The target is an XRE family transcriptional regulator from Bacillota.

Target sequence: MKILLKEIRRKKRLTIREVELLTGISRSAVNRIENEMVSPSMDEMEMLAEGLHMGIVDLFDSDVKYANEEND

Starting nanobody, numbered sequentially along the chain: QVQLQESGGGLVQAGGSLKLSCTASGLVSSLNAMGWFRQIARKKREFVASIVLEISYTNYLDSVKGRFIISRDDAKNTLYLQMNSLKPEDTAVYYCAAKKGKGLLRRVEAADYWGQGTQVTVSS

A model of the two together, with the target as the first chain:
């Protein structure tokens, strides 16, 4: 799973402090999450989505993001 | 320990405008965000607009975006809501709210302080 927070933050031209103010996630936690040093909790994903005004599904990428069916 | 006092409500014709004010007093330096919620009759209180004070980041309910403008006067500790192009469905009691903790003020549960509310009535 790839967390897209850093790319999103830079595209929105937000500092890590501004993400903290918008989301309630501490600056140190934002830094660790966006550099993929830790996995965010689902609660943190909700806080990121709400604070950045995005859907949770837009915050990450994954090969198993959706169920794969053998009827392609 | 923050007190919020709304003013500026009233009766207005559809298409008209009103400007709401909310004066904050007490420990106002503790606040991260301020905003407006409304309660339409027989419905739960809903988010209208808010601002993250340090960075002036604004956000709006989709149905009021472009018609309502949140602003503030820091010297007066006063938050404003300019409401333009008012519709009968905007009729509600409008509440000023404030939040101490970091994060957006978009949910009722996130508000730490509430005003008493001011009635806005939009006639057709």

All structures and effects on binding described here are computed estimates that have not been tested by experiment.

If you make R107K in this binder, predicted binding stays about the same. The binder's Arg107, in CDR3, lies against the target's Glu50 and forms a salt bridge with it. Lysine loses the packing but keeps the bridge, which suggests that the packing adds little. The starting design stays in place.

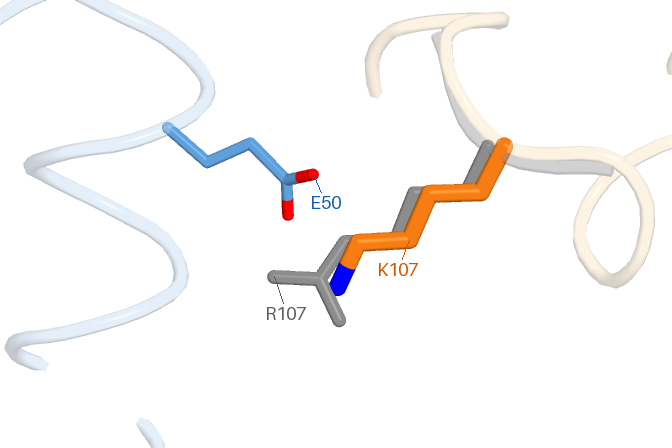
R107K beside the target's Glu50, with the old side chain in gray, the new one in orange and target residues in blue. In every panel, a dashed line is a polar contact in that particular model; the description keeps to bonds found in a majority of the models.

The swap G103I modifies CDR3, and predicted affinity falls sharply. The binder's Gly103 makes a hydrogen bond from its backbone to that of the target's Leu21. With isoleucine, the model finds no reliable way to dock the binder. Glycine can approach closely and adopt unusual backbone angles, and a branched side chain may prevent either.

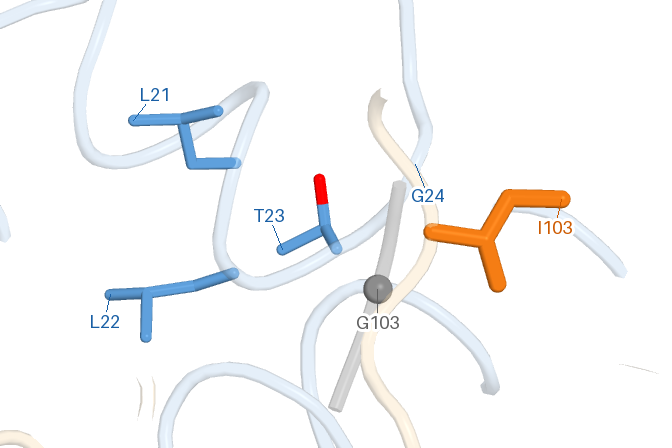
G103I with the target's Leu21, Leu22, Thr23 and Gly24.

Against the starting design, K102Y is predicted to give a better binder. Lys102 in CDR3 rests on the target's Glu20 and Leu21 and forms a salt bridge with Glu20, but it also brings a positive charge close to the target's Arg17. Tyrosine keeps the packing and hydrogen-bonds to Arg17. Trading repulsion for a hydrogen bond apparently outweighs the lost bridge, and this variant becomes the best design so far.

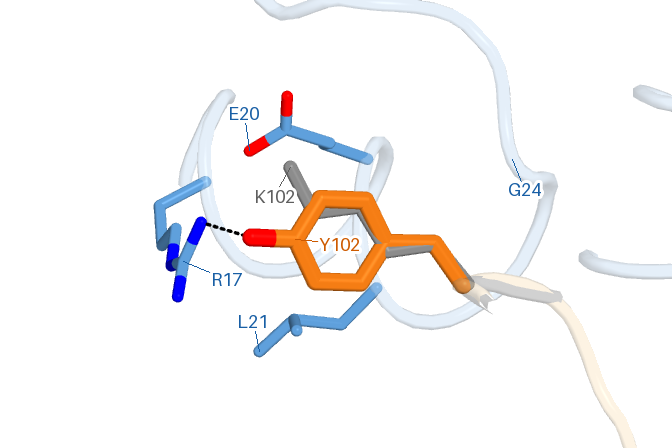
K102Y with the target's Arg17, Glu20, Leu21 and Gly24.

When introduced alongside Tyr102, R107K has no appreciable effect on modeled binding. Arginine and lysine each pair with the target's Glu50, so they seem interchangeable here. Arg107 is retained.

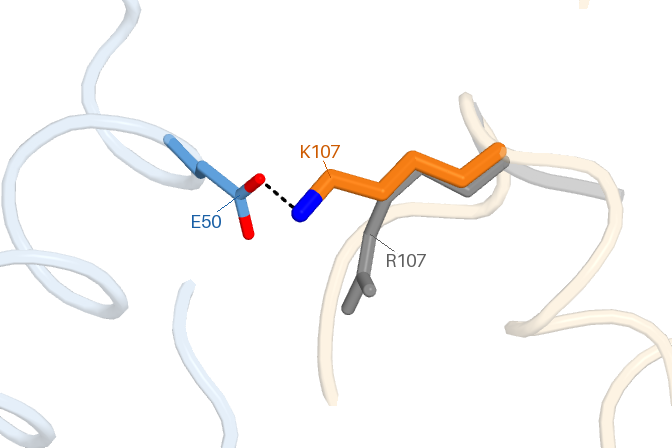
R107K with the target's Glu50.

Should the binder carry Y102D, its affinity is expected to drop steeply. Tyrosine's hydrogen bond to the target's Arg17 and its packing on Glu20 and Leu21 give way to a complex that cannot be modeled with confidence. Aspartate could in principle pair with Arg17, but it is short, offers little nonpolar surface and may be repelled by Glu20.

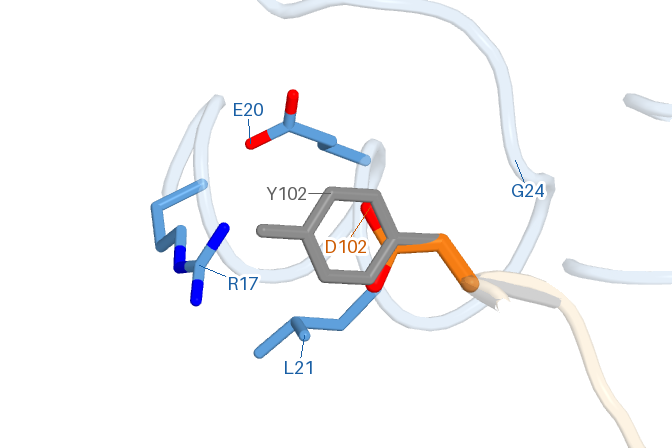
Y102D with the target's Arg17, Glu20, Leu21 and Gly24.

The N32H variant's predicted affinity rises above that of the best design so far. Asn32, in the binder's CDR1, only grazes the target's Leu21. Histidine lies against that leucine and hydrogen-bonds to its backbone. The ring probably helps by supplying a flat packing surface and a polar nitrogen in one side chain. His32 is carried forward with Tyr102.

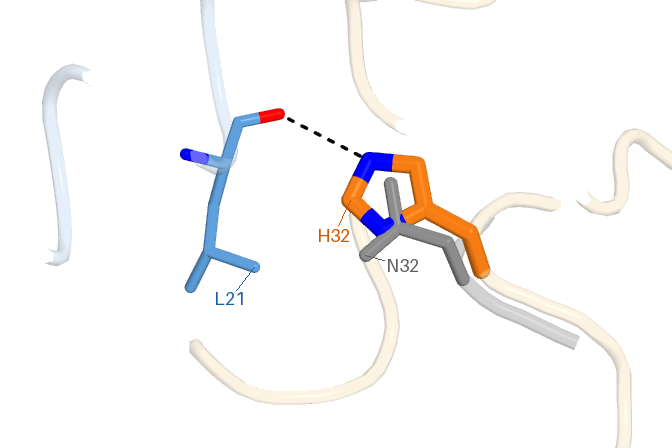
N32H with the target's Leu21.

If you make Y102P, computed binding goes down a long way. Proline loses tyrosine's contacts with the target's Arg17, Glu20 and Leu21, and sits against Gly24 instead. It lacks tyrosine's reach, and its rigid backbone may also distort CDR3 right beside Gly103.

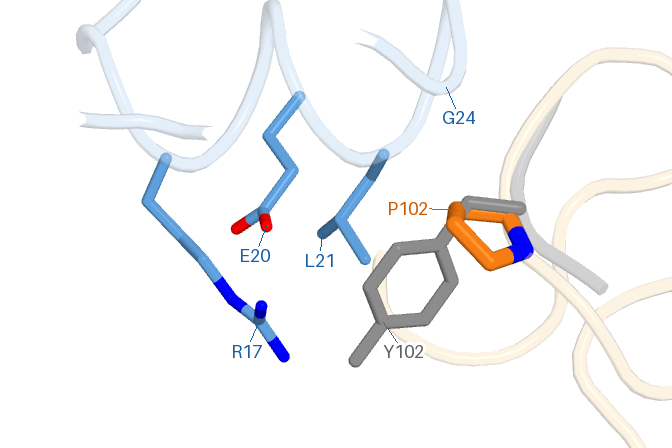
Y102P with the target's Arg17, Glu20, Leu21 and Gly24.

With Y102T as the modification, predicted affinity falls. Threonine still packs against the target's Glu20 and Leu21, but the hydrogen bond to Arg17 disappears. Both side chains carry a hydroxyl, yet threonine holds it close to the backbone, presumably too far from the arginine.

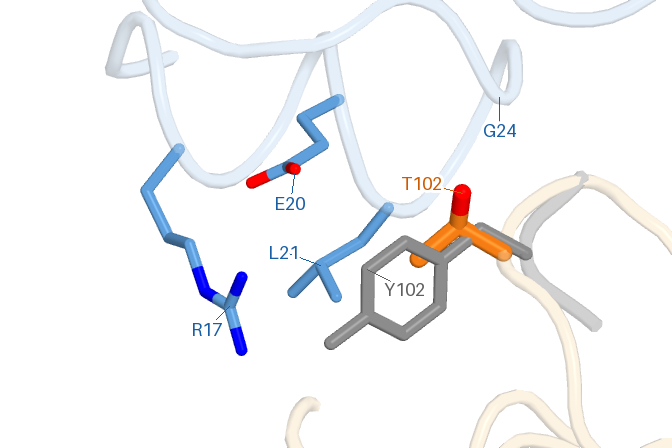
Y102T with the target's Arg17, Glu20, Leu21 and Gly24.

Against the best design so far, G103H/R106Q is predicted to give a much poorer binder. His103 preserves the backbone hydrogen bond to the target's Leu21 and adds packing on Thr23 and Glu50. Nearby in CDR3, Arg106 only brushes the target's His53, while glutamine brushes both His53 and Glu50. The binder's Tyr57 and Asn59 also gain contacts with His53, hinting at a shifted fit. These added contacts do not explain the loss, and we cannot assign it to either swap alone.

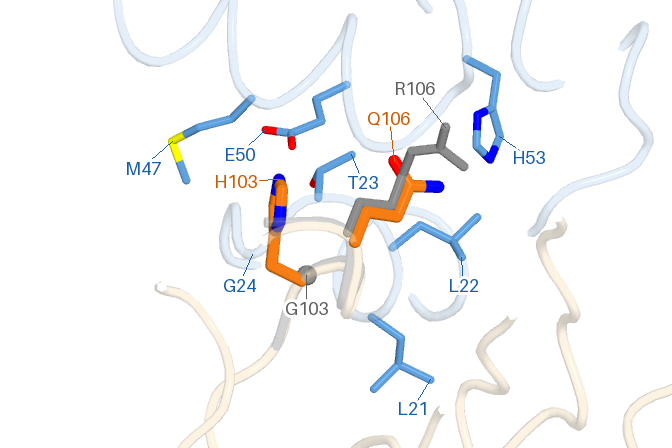
G103H/R106Q with nearby target residues, including Leu21, Thr23, Glu50 and His53.

When introduced together, E54W/R106S severely impairs predicted binding. Glu54, in the binder's CDR2, forms a salt bridge with the target's Arg17 and leans on Leu21, whereas Arg106 has only its faint contact with His53. The variant has no dependable docked structure. Replacing a charge partner with bulky, neutral tryptophan is a plausible cause, but the two swaps are not tested separately.

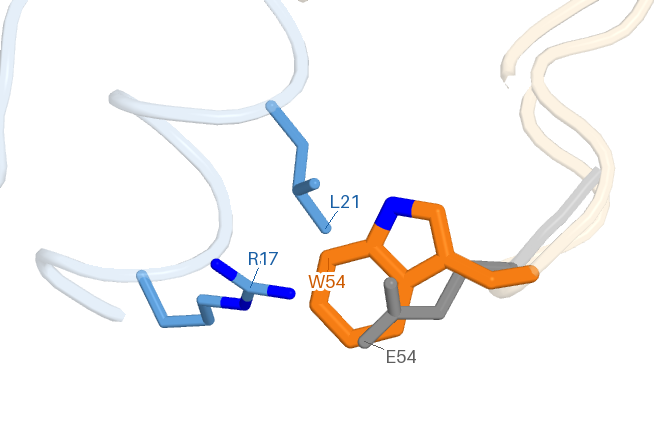
E54W with the target's Arg17 and Leu21, with the variant laid onto the earlier design's pose.

Should the binder carry I55V/L104F, its modeled affinity falls far. Ile55 in CDR2 packs against the target's Glu18 and Leu21, while the shorter valine only skims Leu21 and Leu22. In CDR3, phenylalanine keeps Leu104's backbone hydrogen bond to Leu22 and its packing on Leu22 and Gly51, and extends to His53. The binder's Tyr57 now meets the target's Leu14, and Asn59 hydrogen-bonds to His53 and the backbone of Glu50. Looser packing at 55, a fit displaced by the larger ring at 104, or both could be responsible.

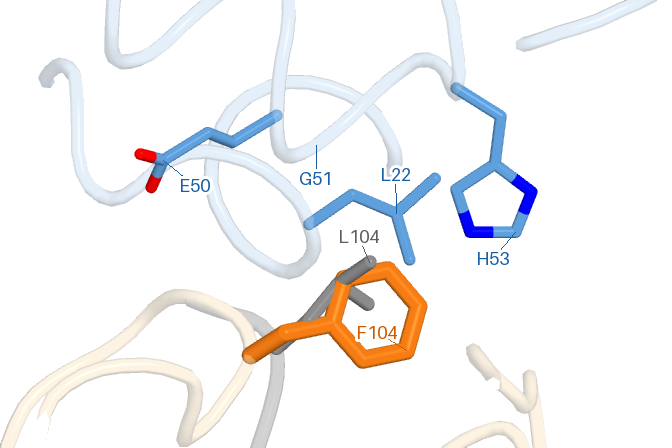
L104F with the target's Leu22, Glu50, Gly51 and His53.

The I55T variant's predicted affinity sinks far below that of the best design so far. Where isoleucine covers the target's Glu18 and Leu21, threonine leaves the binder's placement uncertain. It is shorter and more polar, so this patch likely needs a larger nonpolar side chain.

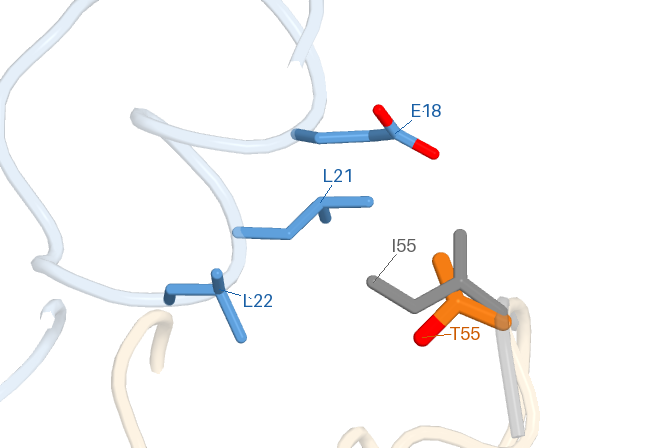
I55T with the target's Glu18, Leu21 and Leu22, with the variant laid onto the earlier design's pose.

If you make Y102V, predicted binding goes down sharply. Like proline, valine gives up the target's Arg17, Glu20 and Leu21 for Gly24, and the binder's Tyr57 again picks up Leu14. Threonine is about the same size, yet it keeps the original packing and fares less badly. Size alone therefore cannot explain this position, and staying on Glu20 and Leu21 seems to matter.

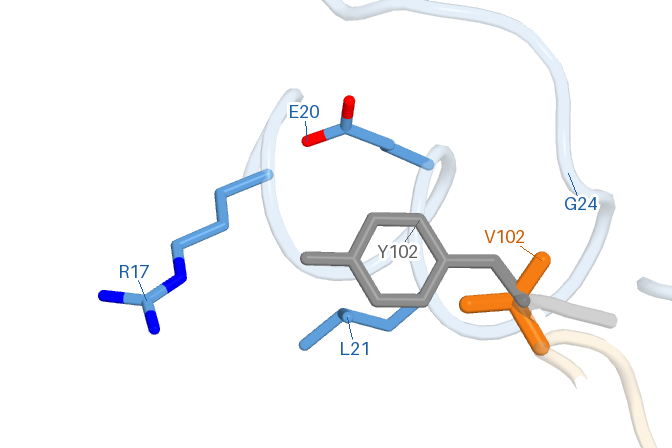
Y102V with the target's Arg17, Glu20, Leu21 and Gly24.

Through G103I, now combined with His32 and Tyr102, the binder's expected affinity falls steeply. Glycine's backbone bond to the target's Leu21 again gives way to an unreliable model of the complex. The improvements elsewhere apparently do not make room for isoleucine.

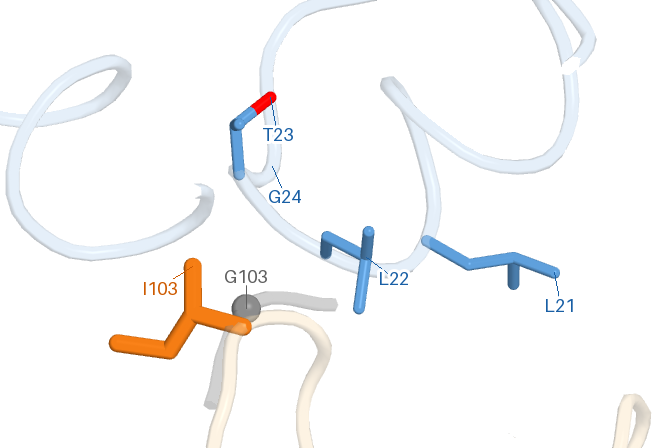
G103I with the target's Leu21, Leu22, Thr23 and Gly24.

Against the best design so far, I55L/Y57H is predicted to give a better binder. Leu55 keeps isoleucine's packing on the target's Glu18 and Leu21 and reaches Leu22 as well. Leucine branches farther from the backbone, which may spread its methyl groups better over this helical surface. His57, also in CDR2, rests on Leu22 as tyrosine did. This comparison cannot divide the credit, and both swaps are carried forward. In the new model, the binder's Tyr102 still packs on Glu20 and Leu21 but no longer hydrogen-bonds to Arg17.

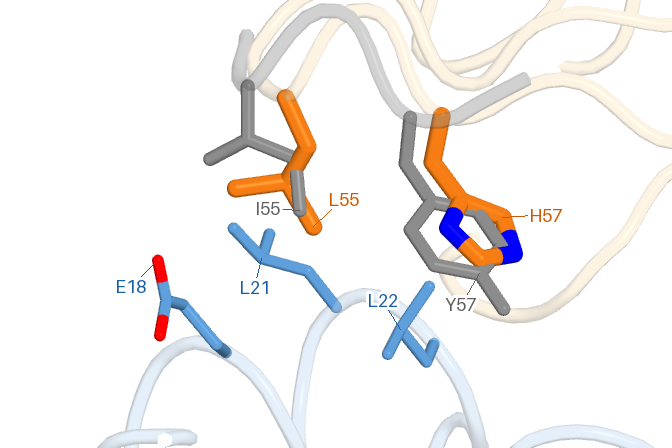
I55L/Y57H with the target's Glu18, Leu21 and Leu22.

When introduced into this binder, L55I/Y102A greatly impairs computed binding. Of leucine's partners on the target, Glu18, Leu21 and Leu22, isoleucine keeps only Leu22. Alanine trades tyrosine's packing on Glu20 and Leu21 for glancing contacts with those residues and Gly24. Both CDR2 and CDR3 thus loosen their hold on Leu21, which probably accounts for the large loss.

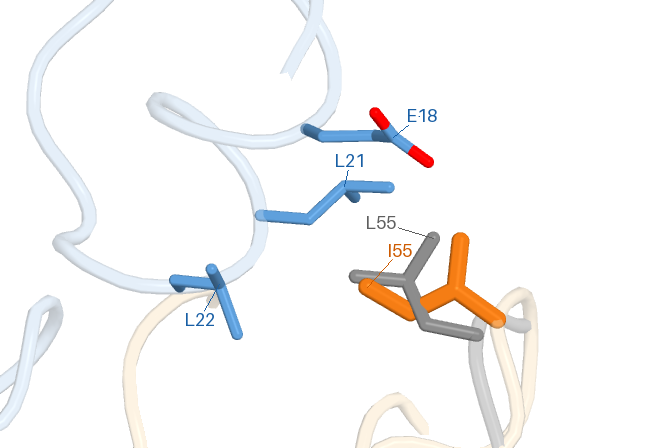
L55I with the target's Glu18, Leu21 and Leu22.

Should the binder carry Y102A alone, its affinity is expected to fall. Alanine again only grazes the target's Glu20, Leu21 and Gly24. With no Arg17 hydrogen bond left to lose, the result suggests that tyrosine's packing has value of its own. The drop is smaller than with L55I/Y102A, which favors leucine over isoleucine at 55, at least when 102 is alanine.

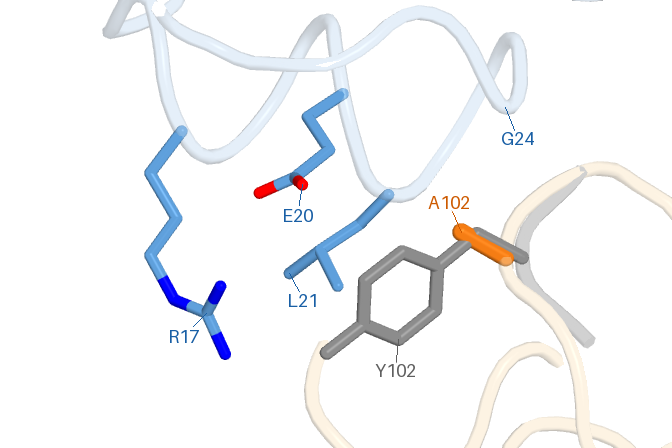
Y102A with the target's Arg17, Glu20, Leu21 and Gly24.

The G103Y variant's predicted affinity sinks far below that of the best design so far. As with isoleucine, no trustworthy docking emerges, so glycine's backbone bond to the target's Leu21 cannot be traced in the variant. Every variant with a side chain at 103 has fared much worse, consistent with tight space or a loop shape that needs glycine.

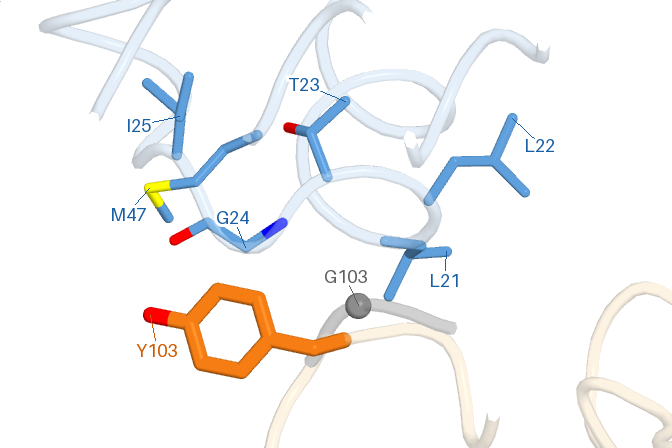
G103Y with the target's Leu21, Leu22, Thr23, Gly24, Ile25 and Met47, with the variant laid onto the earlier design's pose.

If you make R107H, modeled binding stays roughly level. Histidine replaces the salt bridge to the target's Glu50 with a hydrogen bond and packing on the same residue. Since arginine, lysine and histidine perform alike, a full positive charge seems unnecessary here. Arg107 remains.

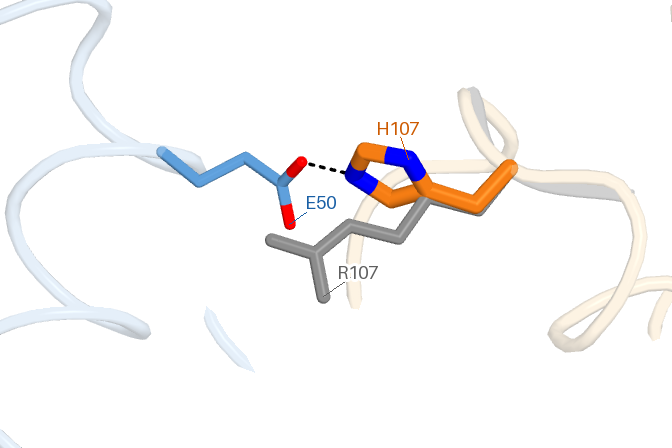
R107H with the target's Glu50.

The best design overall carries N32H/I55L/Y57H/K102Y. It is predicted to bind far better than the starting nanobody, with moderate confidence in the modeled interface.

Final sequence: QVQLQESGGGLVQAGGSLKLSCTASGLVSSLHAMGWFRQIARKKREFVASIVLELSHTNYLDSVKGRFIISRDDAKNTLYLQMNSLKPEDTAVYYCAAKKGYGLLRRVEAADYWGQGTQVTVSS

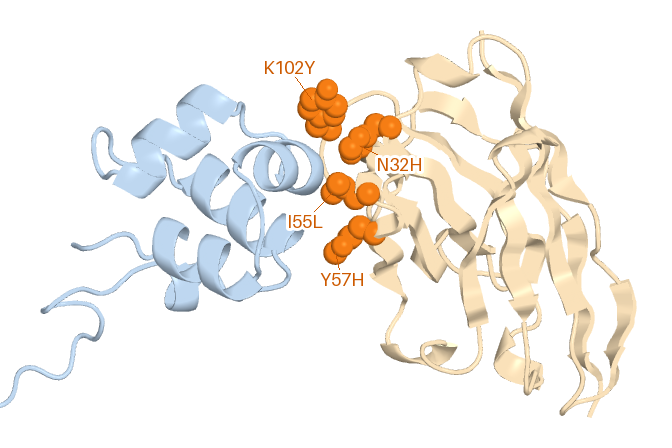
The whole final complex, with the target in pale blue, the binder in pale orange and the side chains that differ from the start as orange spheres.

For this target, the predictions favor a binder that closes around the helical residues Leu21 and Leu22 with both packing and hydrogen bonds to their backbone. On the binder, histidine at 32 offers Leu21 both kinds of contact, and leucine at 55 covers Glu18, Leu21 and Leu22. Position 57 accepts a histidine or tyrosine ring against Leu22. At 102, tyrosine is the preferred residue among those tried, lying across Glu20 and Leu21 without placing a positive charge near Arg17.

The predictions also favor keeping the binder's Gly103 and Leu104, whose backbones bond to those of the target's Leu21 and Leu22, and Glu54, which pairs with Arg17. The evidence for Glu54 and Leu104 is weaker, because each was changed only alongside another residue. Position 107 is tolerant, with arginine, lysine or histidine serving as a partner for Glu50.

The choices to avoid are bulky side chains at 103, a short polar residue at 55, and small, acidic or proline residues at 102. New contacts toward the target's His53 or Leu14 are no sign of progress in themselves, since here they appear only in variants predicted to bind much more weakly.